# Designing a minibinder against GrpE

A tryptophan sits at one end of this site, next to a glycine and a run of greasy helical side chains. The target is protein GrpE from Candidatus Andersenbacteria, possibly just one domain of it, and the binder has 92 residues.

Target sequence: MIAASHIHGTVKAAEYLAGWQRAQAELENIRRRQATEQTAQRARLTQEVAEPLLEIADNFRAAVAHIPPDIVDNAWTEGVLHIARQVENALTALGVTVIEGQGGAFDPKLHEAVHQEPARGKPGVIIEVVQPGYRVGDRIIRPARVKVSA

Starting binder: SSSSLSSLASAFSRALSRSIRSARRRFSKNPKAARGFDRLLRLQRRAVRRLRRGEAKRAFAALILMKIVADAIERNPEFADSYLEPVEAFLD

Backbone model:
């Protein structure tokens, strides 16, 4: 009778502890899922802002590439280059990272081959980045467009 | 979401408007800069109208470009009109 009462109290305490431990584990799983969801939502929002900024960045990169050599050092050109850098800085500040890879291995997850050149060296090497790509974490906003060796 | 982006763009737009008006006052004795900042304020109002029509993505990108161009005008006021051309083109 006394021994059965002690065992009952011990079993009840153990059941409460096990229930508490399961509740704590469930709470931690919920926290983990919420953090993952918030990260994914932030990446989607970043991509939404980044997409039109990429259009602007591409336009400035094209403009910079066509600056005549005889005005490359003038004050107007300095302003244009400053604007172009600040557009890239805005992308970086949003958490957007550049996909390049000149000299590295072609990866179809990251790169789009827009031209292939015959090579005396290793095939599948990125010779030139024609247009940079961009990503936020694991989310690819757009691949880099590259020339590869065949 | 569209709603979150609209709220962020609205807050950014208000801060940008205050910054442009502050620059306008600091450059009041430079006619080209003053005119450039007045044009930027008009463009900022056009971006807000796009935002109200639900074009939050393009409106926010335009506002970011305007902040960048405002800084460029402060550095080289004589080219204000030229630096504003990409902003107008992007907004149509």
């Amino acid at each position: 009778m006394i021994a059965a009462s002690h065992i009952h109290g011990t079993v009840k305490a153990a059941e409460y502890l096990a229930g508490w431990q399961r509740a704590q584990a469930e709470l931690e799983n919920i926290r983990r899922r919420q953090a993952t969801e918030q990260t994914a939502q932030r990446a989607r929002l970043t991509q939404e802002v980044a997409e039109p900024l990429l259009e602007i960045a591409d336009n400035f990169r094209a403009a910079v590439a066509h600056i005549p050599p005889d005005i490359v050092d003038n004050a107007w050109t300095e302003g244009v280059l400053h604007i172009a850098r600040q557009v890239e800085n805005a992308l970086t500040a949003l958490g957007v990272t550049v996909i390049e890879g000149q000299g590295g291995a072609f990866d179809p997850k990251l790169h789009e081959a827009v031209h292939q050149e015959p090579a005396r060296g290793k095939p599948g090497v990125i010779i030139e980045v024609v247009q940079p790509g961009y990503r936020v974490g694991d989310r690819i906003i757009r691949p880099a467009r590259v020339k590869v060796s065949a | 979401s569209s709603s979150s982006l609209s709220s962020l763009a609205s807050a950014f737009s208000r801060a940008l408007s205050r910054s442009i008006r502050s620059a306008r006052r600091r450059f009041s004795k430079n006619p080209k800069a003053a005119r450039g900042f007045d044009r930027l304020l008009r463009l900022q109002r056009r971006a807000v109208r796009r935002l109200r029509r639900g074009e939050a993505k393009r409106a926010f990108a335009a506002l970011i470009l305007m902040k960048i161009v405002a800084d460029a005008i402060e550095r080289n006021p004589e080219f204000a009109d030229s630096y504003l051309e990409p902003v107008e083109a992007f907004l149509d």

All structures and binding effects here are computed predictions, so don't read them as lab results. Each mutant is built from and compared with the incumbent, the best design so far. Residue numbers overlap between the chains, so target residues are always labelled as such; the rest are the binder's.

## The tryptophan end and the first helix

The R75Q+F79N+Y83R mutant's predicted affinity sinks far below the starting design's. Originally, R75 rests on target H82, loop residue F79 on target A75 and W76, and Y83 on target W76, G79 and I83. The mutant has no reliable placement, plausibly because polar groups replace the rings covering this nonpolar patch.

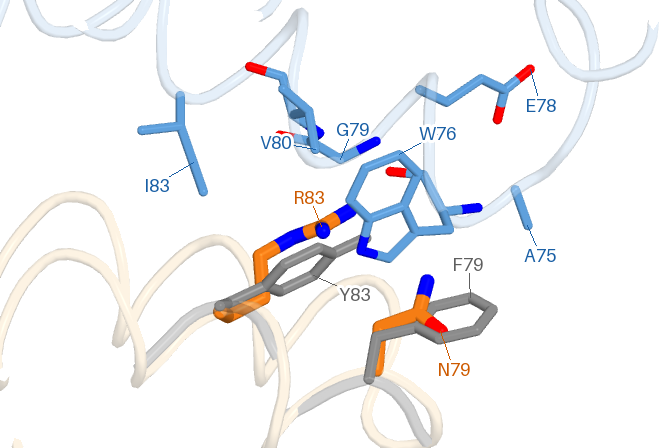
Y83R and F79N overlaid on the earlier pose near target W76, G79 and I83, with old side chains gray, new ones orange and target residues blue. Throughout, dashed lines are the polar contacts of just the one model drawn; the text counts only contacts that most of the models share.

The S1E+L5F+K57I+F90V form is expected to grip much less tightly. In the incumbent, S1 only grazes the target, while L5 meets target V49, K57 target E48, and F90 target I56. No convincing complex emerges. Losing a positive charge beside a glutamate could hurt, as could resizing the hydrophobic side chains.

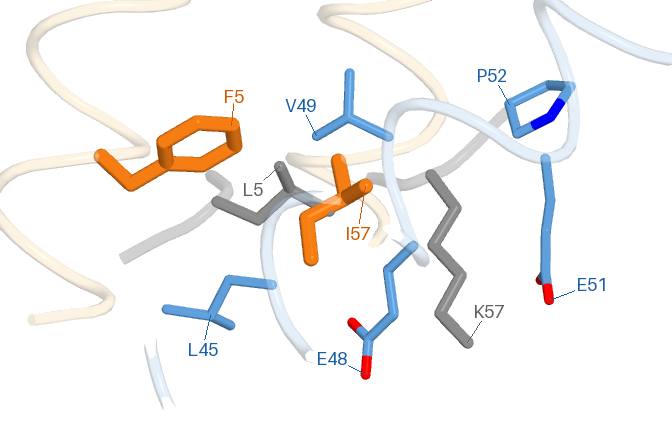
K57I and L5F near target L45, E48 and V49.

## Helix 3 and its neighbours

All told, L5I+L65M+V69P+R75K is predicted to bind far more weakly, with its position on the target unresolved. The swaps at L5, R75 and L65 (which lies on target I56) are chemically mild. V69 merely brushes target I83, but proline lacks the backbone NH a helix needs, making it my main suspect.

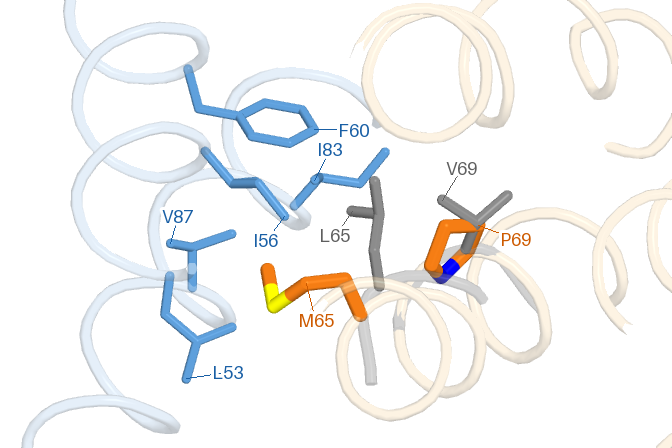
L65M and V69P near target I56, F60 and I83.

With I68S+A72L+R75L, modelled binding is sharply diminished and no trustworthy arrangement remains. I68 normally nestles against target I83, Q86 and V87, with A72 also on target I83. Serine probably leaves that surface uncovered, while leucine may crowd alanine's space.

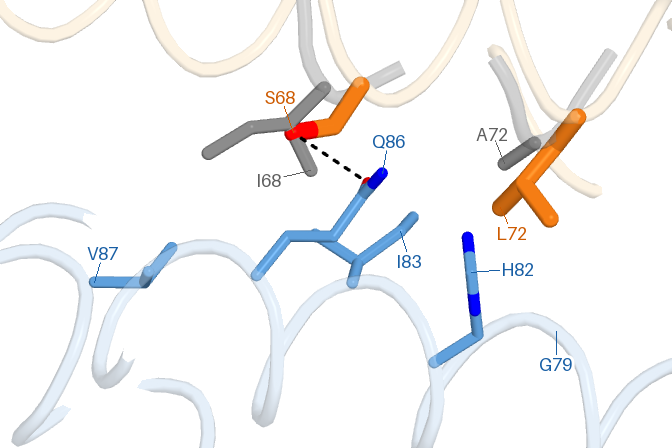
I68S and A72L near target H82, I83, Q86 and V87.

Due to K57R+L65R+F79H+Y83H, the predicted interaction is badly undermined. With no dependable model of the contacts, I can only infer why: arginine brings charge against target I56, and the histidines offer smaller, more polar rings around target W76.

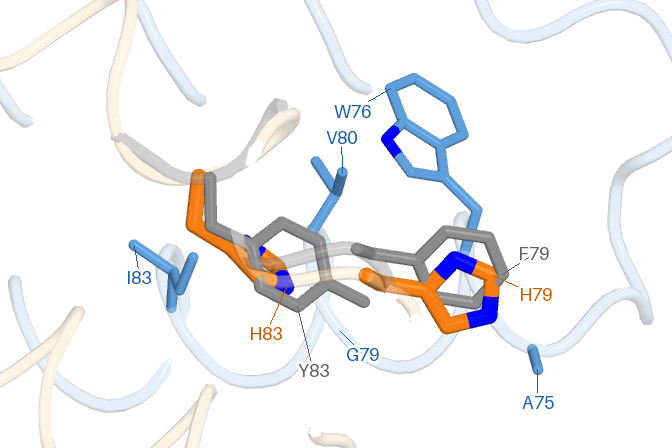
Y83H and F79H overlaid on the earlier pose near target A75, W76 and I83.

## The aromatic contacts

Owing to L8E+F60Y+Y83F, the modelled complex strengthens, and this mutant becomes the incumbent. Position 8 goes from no steady contact to grazing target L45, and Y60 lies on target V49 as F60 did. F83 stays on target G79 and I83 but gives up tyrosine's packing against target W76 and its hydrogen bond to that residue's backbone. That bond therefore looks dispensable, although the contacts don't explain the gain.

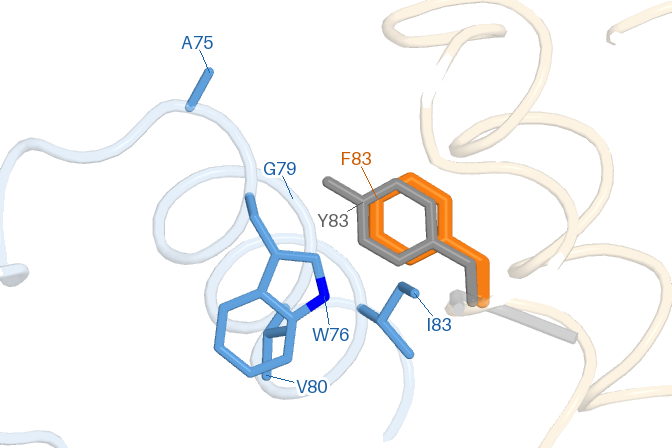
Y83F near target W76, G79 and I83.

The Y60W+F79L+F83E mutant's computed affinity falls well below the incumbent's, and its docking is uncertain. Glycine has no side chain, so target G79 leaves a flat spot that likely suits a ring better than glutamate's charge. Extra bulk on target V49 or less cover on target W76 could also contribute.

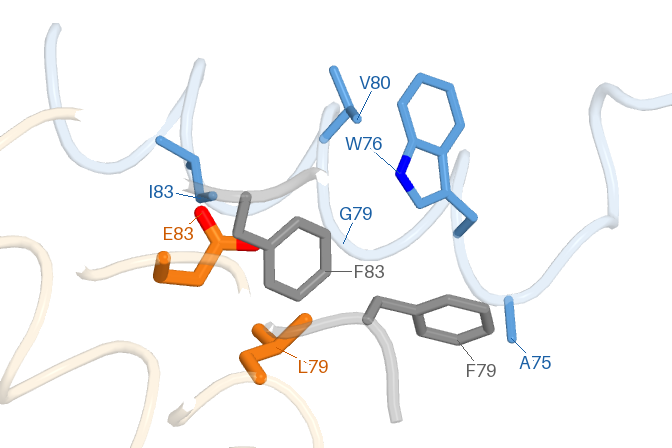
F83E and F79L near target W76, G79 and I83.

The S4I+S17E+L65F+N76V form is predicted to grip more tightly, and it takes over as incumbent. I4 trades serine's hydrogen bond to target Q41 for packing on target L45. F65 keeps target I56 and also reaches target F60. In the loop, V76 settles on target A75, where asparagine only skimmed target G79. Position 17 still makes no steady contact, while the unchanged F90 picks up target E55. Broader hydrophobic coverage is a reasonable explanation, though no single mutation can claim the credit.

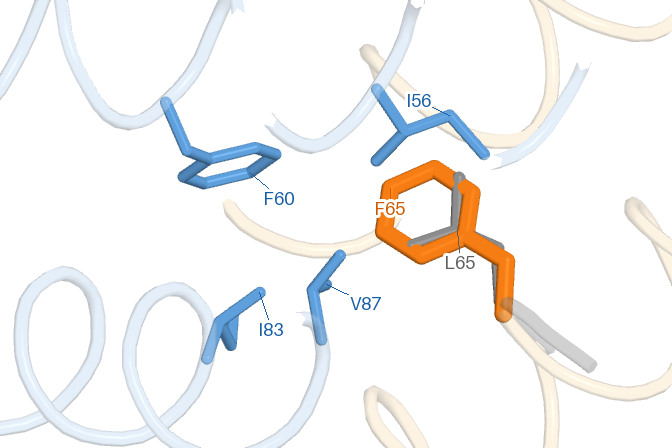
L65F near target I56, F60 and I83.

## The hydrophobic strip and its charged rim

Overall, K57N+I68L+R75H+F90N is expected to bind much more weakly, with no credible pose. In the incumbent, R75 hydrogen-bonds to target H82 and F90 spans target P52, E55 and I56; the shorter replacements may reach neither patch. Leucine also changes the branching that I68 presents to target I83 and V87.

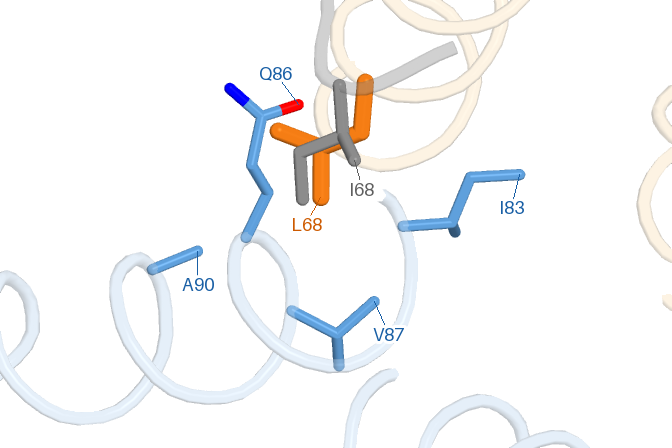
I68L near target I83, Q86 and V87.

For L5Y+K57W+V76A+F83L, predicted binding is greatly diminished and the binder finds no clear seat. Large rings replace L5 and K57 around target E48, while the side chains on target A75 and G79 shrink. Crowding at one end and lost coverage at the other may combine.

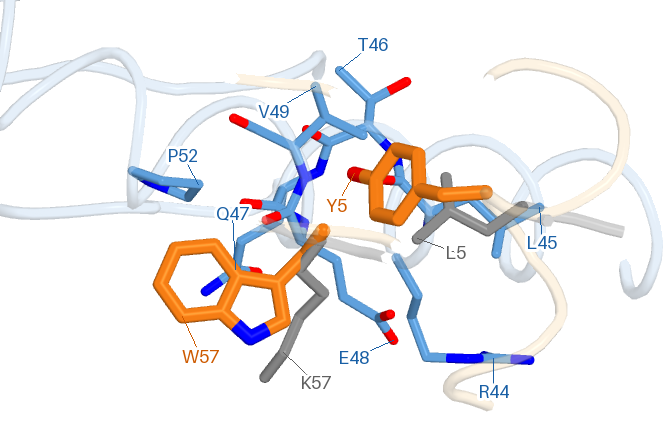
L5Y and K57W overlaid on the earlier pose near target L45, E48 and V49.

Due to I4L+K57R+F65I+R75E, the computed interaction suffers heavily, leaving the geometry in doubt. Isoleucine probably cannot bridge target I56 and F60 as the ring does, and glutamate reverses the charge beside target H82. The other swaps are conservative, but that doesn't clear them.

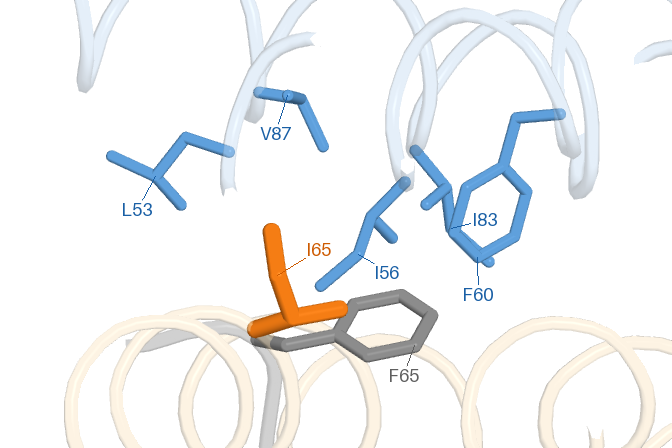
F65I near target I56 and F60.

Owing to L5S+R58G+V76N+F83P, the predicted complex weakens drastically and cannot be placed with confidence. Glycine removes R58's salt bridge to target E55, and serine and asparagine replace greasy contacts on target V49 and A75. Proline takes away the ring over target G79 and may distort helix 4.

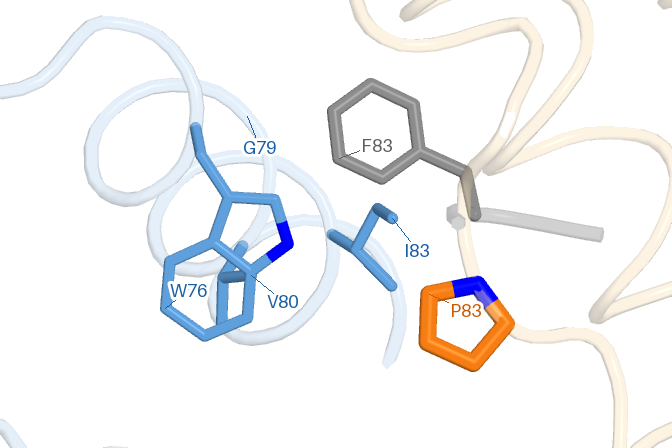
F83P overlaid on the earlier pose near target G79 and I83.

The L5N+R58H+F65E+F83H mutant's modelled affinity drops far below the incumbent's, again without a settled pose. Polar groups replace the hydrophobic contacts on target V49, I56 and I83, and burying them would cost hydration. Histidine, mostly neutral, is also an unlikely substitute in the salt bridge.

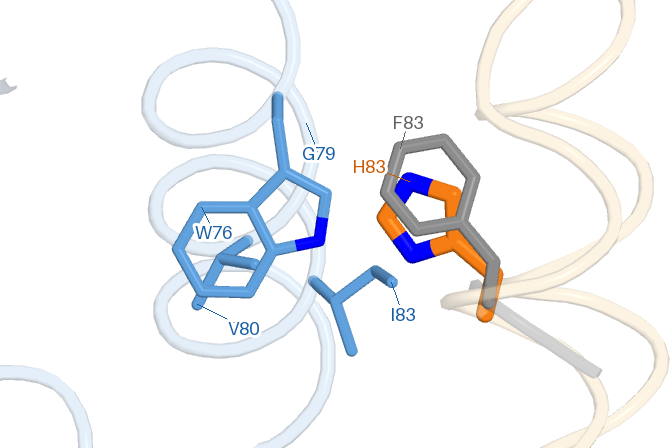
F83H overlaid on the earlier pose near target G79 and I83.

## Around the target's isoleucines and valines

The L5Y+I68T+P86M form is expected to grip less tightly, though it keeps a defined pose. Y5 holds target L45 and V49 and hydrogen-bonds to the backbone of target L45, but loses target E48. T68 keeps target Q86 and V87 yet lets go of target I83, which F65 now touches. M86 sits on target F60 as proline did, and F90 loses target E55. The new hydrogen bond apparently doesn't offset the other changes.

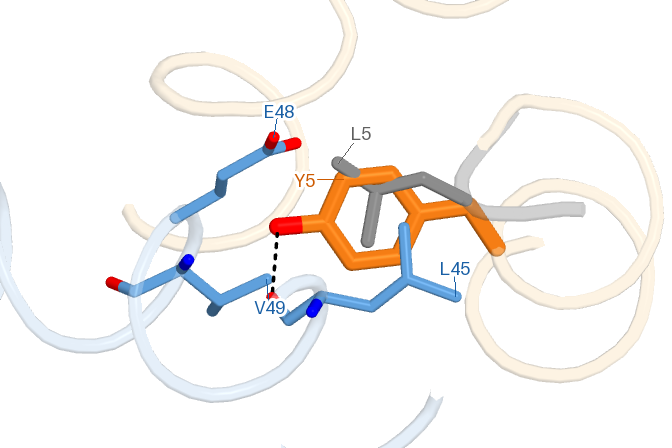
L5Y near target L45, E48 and V49.

All told, K57L+I64L+F65V+E78D is predicted to bind far more weakly, with no reliable contacts to inspect. Valine offers less reach toward target F60, leucine at 57 drops the charge near target E48, and I64L reshapes the contact on target L53. E78 only skims target A75, making it a less obvious suspect.

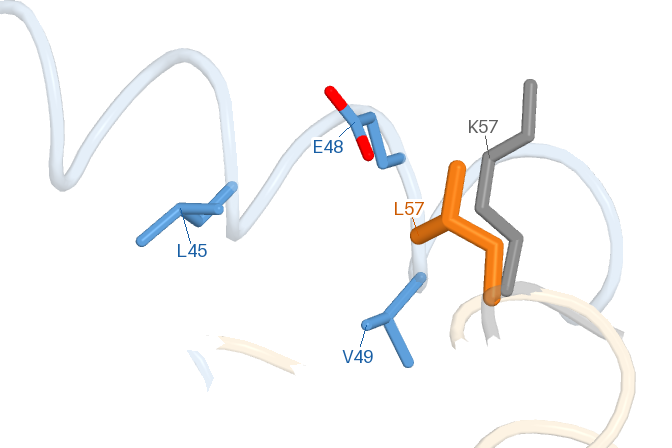
K57L overlaid on the earlier pose near target L45, E48 and V49.

With A61G+F65Y+I68V+S82Y, computed binding is severely diminished and the orientation is unclear. Glycine removes the methyl on target P52 and L53, valine trims I68, and Y65 adds a hydroxyl in greasy surroundings. Tyrosine at 82 probably cannot reproduce serine's close hydrogen bond to target W76.

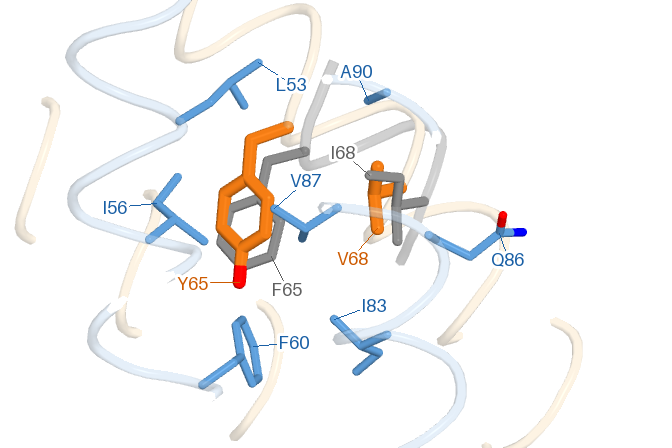
F65Y and I68V near target I56, F60, I83 and V87.

## What the target wants

The best design carries L8E+F60Y+Y83F and S4I+S17E+L65F+N76V, and is predicted to bind far better than the start, with a confidently modelled interface.

Final binder: SSSILSSEASAFSRALERSIRSARRRFSKNPKAARGFDRLLRLQRRAVRRLRRGEAKRAYAALIFMKIVADAIERVPEFADSFLEPVEAFLD

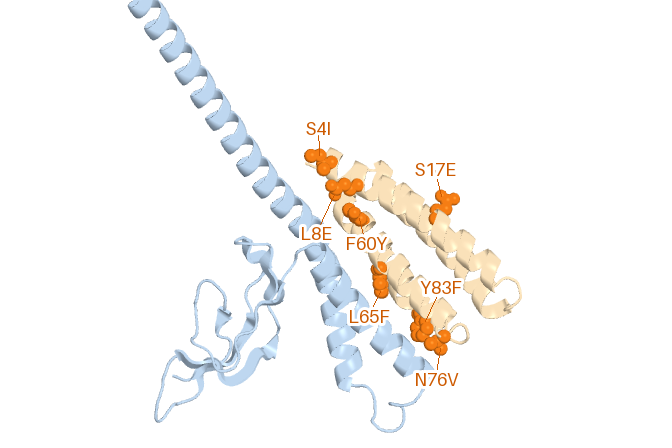
The final complex, with the target pale blue, the binder pale orange and side chains that differ from the start as orange spheres.

The predictions favor continuous hydrophobic coverage. At one end, I4, L5 and Y60 cover target L45 and V49. In the middle, a small A61 and aliphatic I64 meet target L53, while F65, P86 and F90 cover target I56 and F60. I68 and a small A72 lie on target I83. At the tryptophan end, the models favor nonpolar V76, F79 and F83 over target A75, W76 and G79.

Around the rim, they favor keeping K57 beside target E48, R58 paired with target E55, and R75 and S82 hydrogen-bonded to target H82 and W76, respectively.

They disfavor charged or small polar groups at 5, 65, 68, 79 and 83, and new prolines in the contacting helices. Every mutant changes several positions, so treat these preferences as inferences about combinations.